Student: How does a binder cover a patch where leucines and a tyrosine lie among serines and charged side chains? The target is the Pseudomonas phospholipid transport system transporter-binding protein.

Target sequence: MTRGTLREVQSGGLALHGVIDMHVGAELRDAGRRLLAASAGRDVWVDCAAITQSSSVGLSLLLCWLRDARATGKQLQIRNLPDDMRQVAEVYGLLELLPLAD

Starting minibinder: MTPFERALRLNRRRVRELIGLARRRAAQLARQGDPAAAGGVRALLAAFRAQAREYRNDPRVLALLVKDFGQQIEAVFDQAQARR

Predicted starting complex, target first:
Amino acid sequence: MTRGTLREVQSGGLALHGVIDMHVGAELRDAGRRLLAASAGRDVWVDCAAITQSSSVGLSLLLCWLRDARATGKQLQIRNLPDDMRQVAEVYGLLELLPLAD
Amino acid sequence: MTPFERALRLNRRRVRELIGLARRRAAQLARQGDPAAAGGVRALLAAFRAQAREYRNDPRVLALLVKDFGQQIEAVFDQAQARR
């Protein structure tokens, strides 16, 4: 199982990979804050298709980045949210807060 | 008091409770001679406080943060206790 990582695919386009758990939460929170703020454009996105396992850490990361994007005038889109993360969001009543793409 | 304000007050209390728990866990680990684990709990606590401050007015996010960071802190503590 692969330790979770965050990669910049392009300016303002990020991808999460691997296992998003307690071992990576703090570092990924900080990395994404910096990368989204540094985006040249207003439209930013995080692609979740390559997440292999997640806990509530993955959802909390996305919410932290949503707040960070708003604070810097960016419009964040979340792409390919895995079903298990969607289920966690539903349990907390947070699904409506997430700017999900098709 | 509205239902929203009640939920906010309750989840802000849960935030304070987790802060207290994390401090106690870190202190215990330090007394037991495990500074690496104590440092891990303290780092998680610092991150938790920053996030809870940013979402201080959203009770649902606060509930998620309490659960998420609570699980991480207890995992560090439990793993350290298993090594004793």

Tutor: It has to bury greasy surface without stranding polar groups. All structures and outcomes here are computed, not measured.

Student: The first round is E54R+D68S. Binder Glu54, on helix 2, touches target Arg67. Asp68, on helix 3, pairs with target Arg29, touches Val57 and hydrogen-bonds to Ser60.

Tutor: Predicted binding is weaker, with no reliable pose. Removing acids near arginines may hurt, but neither substitution can be blamed alone.

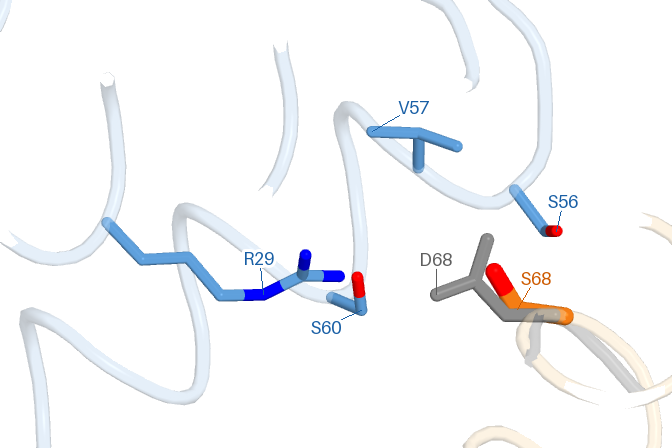
D68S is overlaid on the earlier pose, old side chain gray and new orange, with target Arg29 and Ser60 in blue. These views use one predicted model apiece and draw its polar contacts as dashes; the text counts only contacts that most of the models share.

Student: And P3R+R60S? Binder Pro3, on helix 1, has no steady contact. Arg60, on helix 3, meets target Glu96, Leu94 and the Gly93 backbone.

Tutor: The pair is predicted to diminish binding. Placement is uncertain, though losing the Glu96 salt bridge could contribute.

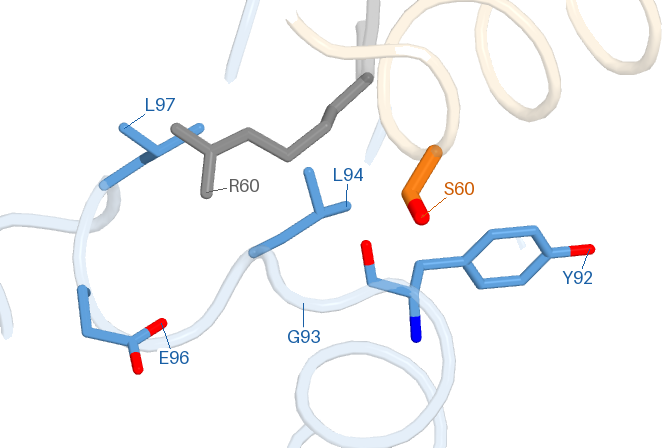
R60S appears beside target Gly93, Leu94 and Glu96.

Student: What about A75F, where helix 3 touches target Met22?

Tutor: This variant is less likely to bind, by the model. No dependable structure shows why.

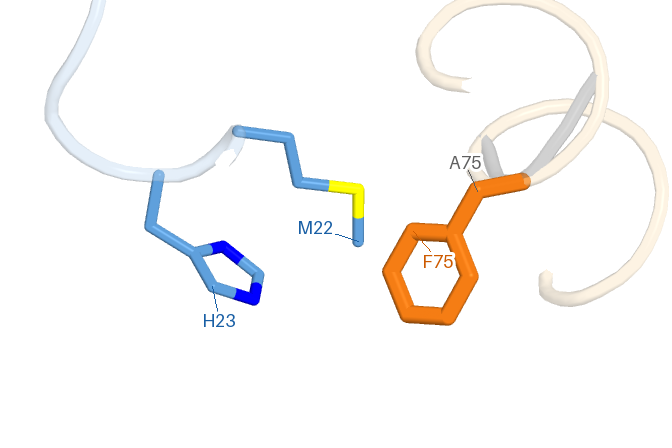
A75F is overlaid on the earlier pose near target Met22 and His23.

Student: R60V alone replaces the arginine paired with target Glu96.

Tutor: Predicted binding is weaker, and the pose is unresolved. Valine presumably lacks the necessary reach and charge.

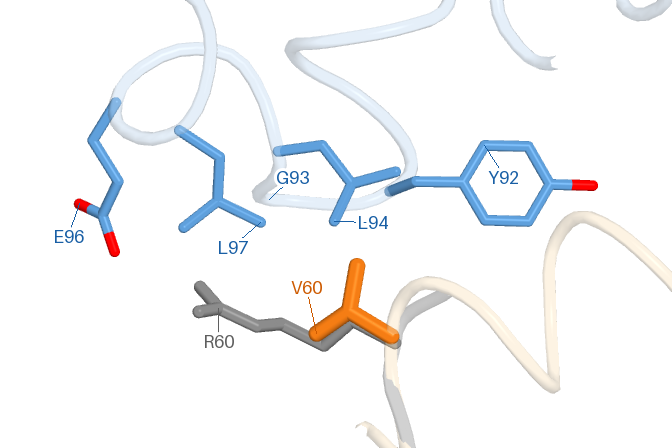
R60V is overlaid on the earlier pose near target Leu94 and Glu96.

Student: F69I changes a helix 3 ring resting against target Arg29.

Tutor: It is predicted to diminish binding. A flat ring may suit arginine better than a branched chain, but no trustworthy pose confirms that.

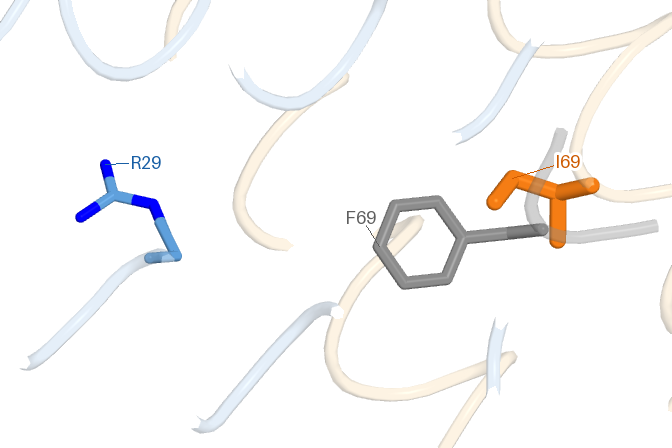
F69I is shown with target Arg29.

Student: R60H+A63M alters the partner of target Glu96 and a helix 3 alanine touching target Tyr92.

Tutor: By the model, this design is less likely to bind. Its placement is unclear, so histidine's shortness and methionine's bulk are both suspects.

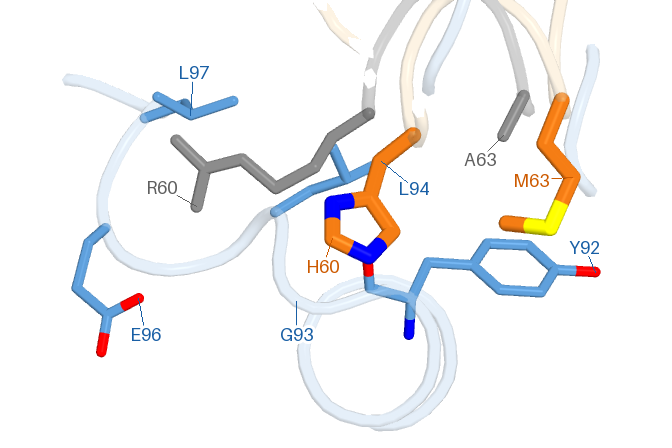
R60H+A63M appears with target Tyr92 and Glu96.

Student: What does L64F do? This helix 3 leucine sits among target Ser56, Leu59, Ser60, Tyr92 and Leu94.

Tutor: Predicted binding is much stronger, and this becomes the working design. Phenylalanine keeps the same neighbours and probably fills the space more fully. Elsewhere, binder Gln51 replaces Tyr55 in bonding to the target's Leu63 backbone, and binder Asp68 loses its salt bridge.

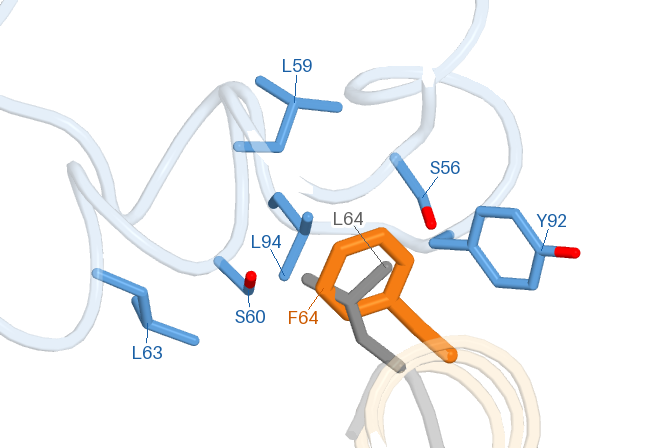
L64F is shown among target Leu59, Tyr92 and Leu94.

Student: V61W+F64T replaces that ring and a nearby valine touching target Leu94.

Tutor: Together they are predicted to diminish binding sharply, leaving no clear pose. Threonine may underfill the space, or tryptophan may crowd it.

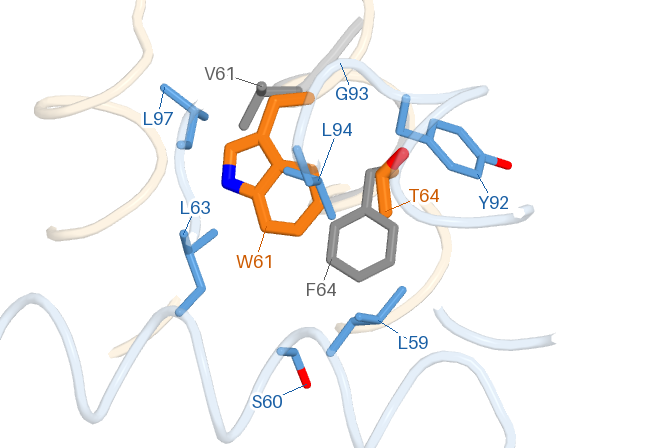
V61W+F64T is overlaid on the earlier pose near target Tyr92 and Leu94.

Student: And D68N? Binder Asp68 now hydrogen-bonds to target Ser56, Ser60 and the Val57 backbone.

Tutor: Predicted binding is far weaker. Asparagine holds only Ser56, suggesting that the wider hydrogen-bond network matters.

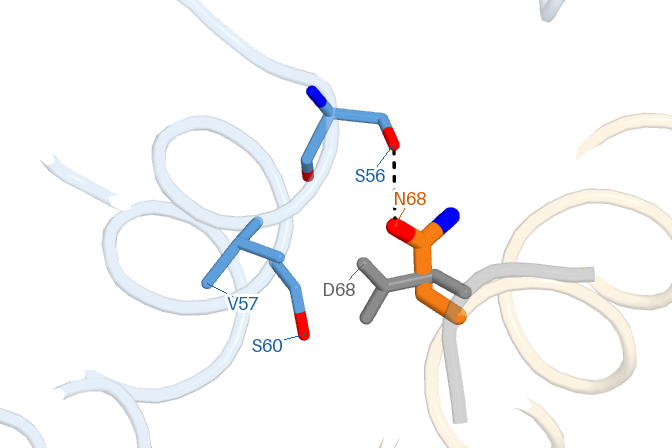
D68N appears with target Ser56, Val57 and Ser60.

Student: D68W puts a large ring by those same serines.

Tutor: That is far less likely to bind, by the model. No settled pose emerges, and tryptophan probably cannot fit this polar spot.

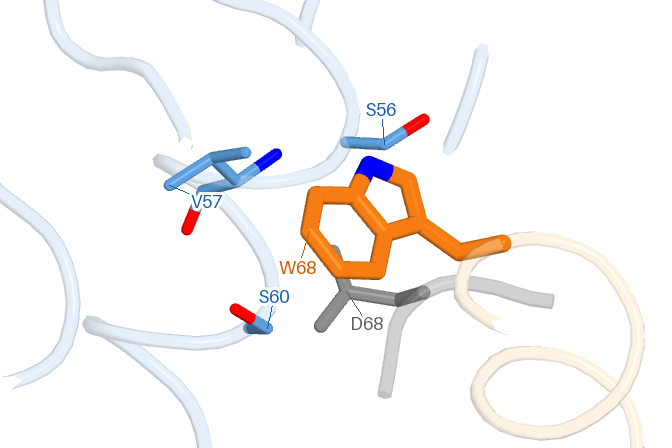
D68W is shown beside target Ser56, Val57 and Ser60.

Student: Y55D+F64V changes a helix 2 tyrosine touching target Leu63 and Leu97, plus the ring beside target Tyr92.

Tutor: Predicted binding is much weaker, with the placement uncertain. Both substitutions remove nonpolar surface, so either might be responsible.

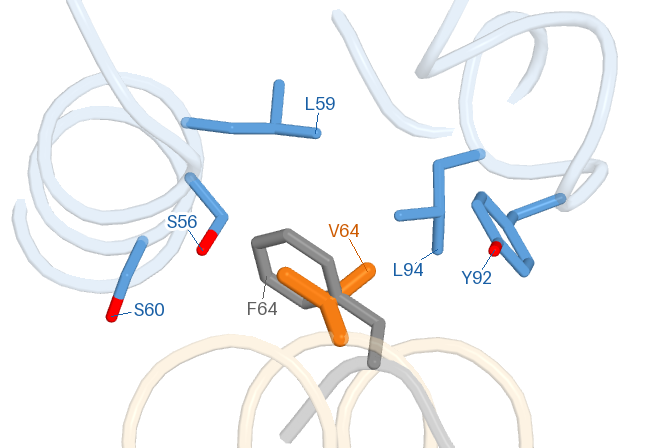
F64V appears among target Leu59, Tyr92 and Leu94.

Student: What about R60M? Binder Arg60 currently pairs with target Glu96, lies against Tyr92 and bonds to the Val91 backbone.

Tutor: It is predicted to diminish binding greatly. Methionine retains only the Tyr92 contact, so length without a polar tip seems insufficient.

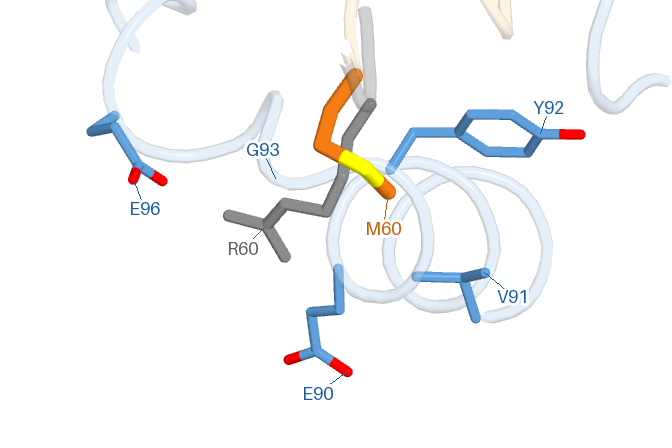
R60M is shown with target Val91, Tyr92 and Glu96.

Student: And Q51V+D68Q? Binder Gln51, on helix 2, touches target Leu63 and Cys64, while Asp68 holds the serine site.

Tutor: Predicted binding is weaker. Valine keeps the packing but loses the Leu63 backbone bond, and glutamine touches the serines without hydrogen bonding. Either loss could matter.

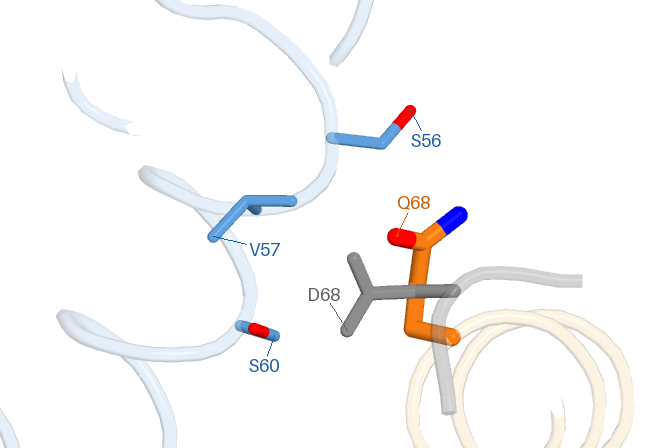
D68Q appears beside target Ser56 and Ser60.

Student: A47D changes a helix 2 alanine that only grazes target Arg29.

Tutor: This is predicted to boost binding, and it joins L64F in the working design. Aspartate forms salt bridges with target Arg29 and Arg33 and touches Cys64. Matching those charges apparently outweighs binder Gln72 losing its bond to Arg29.

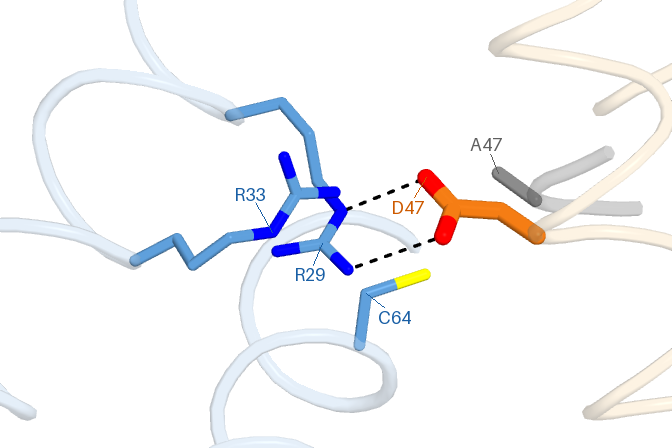
A47D is shown with target Arg29, Arg33 and Cys64.

Student: E54Y replaces a glutamate that now bridges target Arg67 and Arg70.

Tutor: By the model, the variant is much less likely to bind. Tyrosine rests on Arg67, which probably cannot repay the lost salt bridges, and neighbouring helix 2 contacts disappear too.

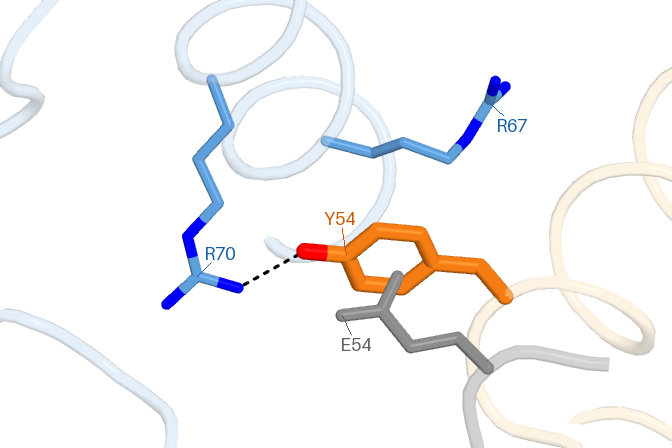
E54Y appears with target Arg67 and Arg70.

Student: R60L puts leucine where arginine meets target Tyr92 and Glu96.

Tutor: Predicted binding is far weaker, without a credible pose. As with methionine, the missing polar tip is a plausible cause.

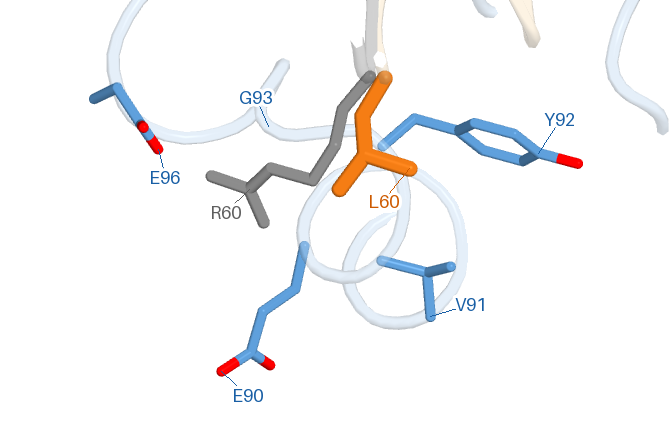
R60L is overlaid on the earlier pose near target Tyr92 and Glu96.

Student: Q51L+A75F changes the glutamine bonded to the target's Leu63 backbone and the alanine touching its Met22.

Tutor: Predicted binding is stronger, so both enter the working design. Leu51 lies against target Leu63 and Arg67, while Phe75 covers target Met22 and His23. Added nonpolar contact may explain it. A75F alone fares worse in the starting design, but the background differs here, so neither substitution gets sole credit.

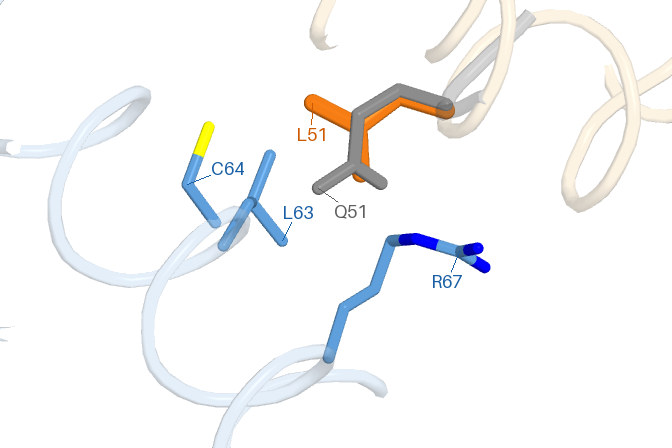
Q51L is shown beside target Leu63, Cys64 and Arg67.

Student: E54Q neutralizes the partner of target Arg67 and Arg70.

Tutor: Predicted binding is about the same, and Glu54 stays. Glutamine hydrogen-bonds to Arg67, so a suitable polar contact may suffice without charge.

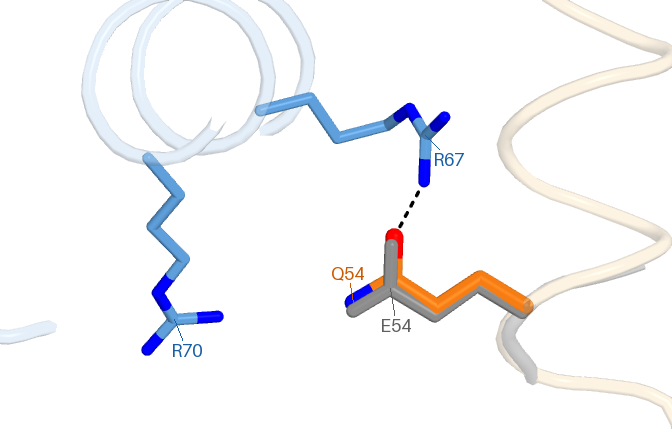
E54Q appears beside target Arg67 and Arg70.

Student: What does D68N do in this round, with Asp68 still bonded to target Ser56, Ser60 and the Val57 backbone?

Tutor: It leaves predicted binding essentially unchanged, and Asp68 remains. Asparagine now bonds to both serines and the Ser56 backbone. That may explain the tolerance, though why it sits differently in this background is unclear.

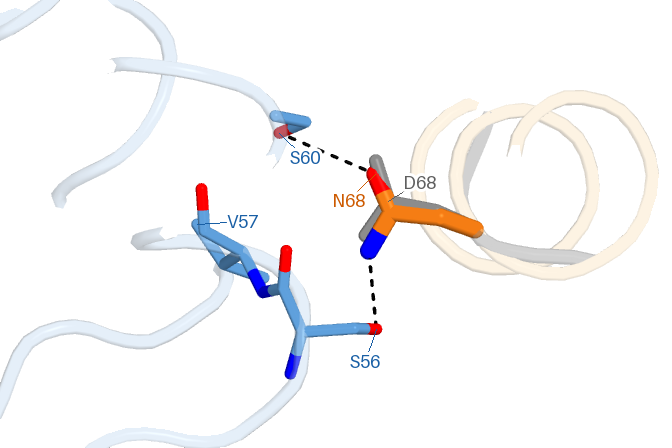
D68N is shown with target Ser56, Val57 and Ser60.

Student: Which design is best overall?

Tutor: The one carrying A47D+Q51L+L64F+A75F, whose predicted binding is much stronger than the start's, with a confidently modelled interface.

Its sequence: MTPFERALRLNRRRVRELIGLARRRAAQLARQGDPAAAGGVRALLADFRALAREYRNDPRVLAFLVKDFGQQIEFVFDQAQARR

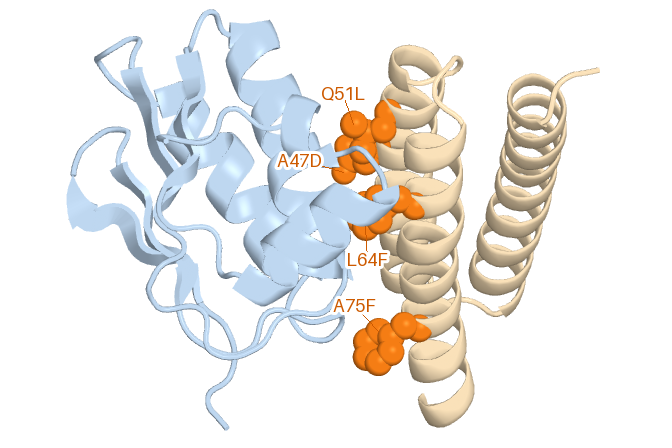
The final complex shows the target in pale blue and the binder in pale orange, with substituted side chains as orange spheres.

Student: So what does this target want?

Tutor: The predictions favor phenylalanine at binder position 64, against target Leu59, Leu63, Tyr92 and Leu94, with Tyr55, Val61 and Phe69 retained around it. Leu51 and Phe75 are favored as a pair.

Around that packing, they favor an acid at binder position 47 for target Arg29, and glutamate or glutamine at 54 for target Arg67. Position 68 should hydrogen-bond to the target's serines, which aspartate does more consistently than asparagine. Position 60 is best left as arginine, which in the final model meets target Tyr92 and the Val91 backbone, though no longer Glu96.

They disfavor replacing Arg60 or putting bulky rings at 54 or 68. Shrinking position 64 also looks risky, although that evidence comes only from paired substitutions.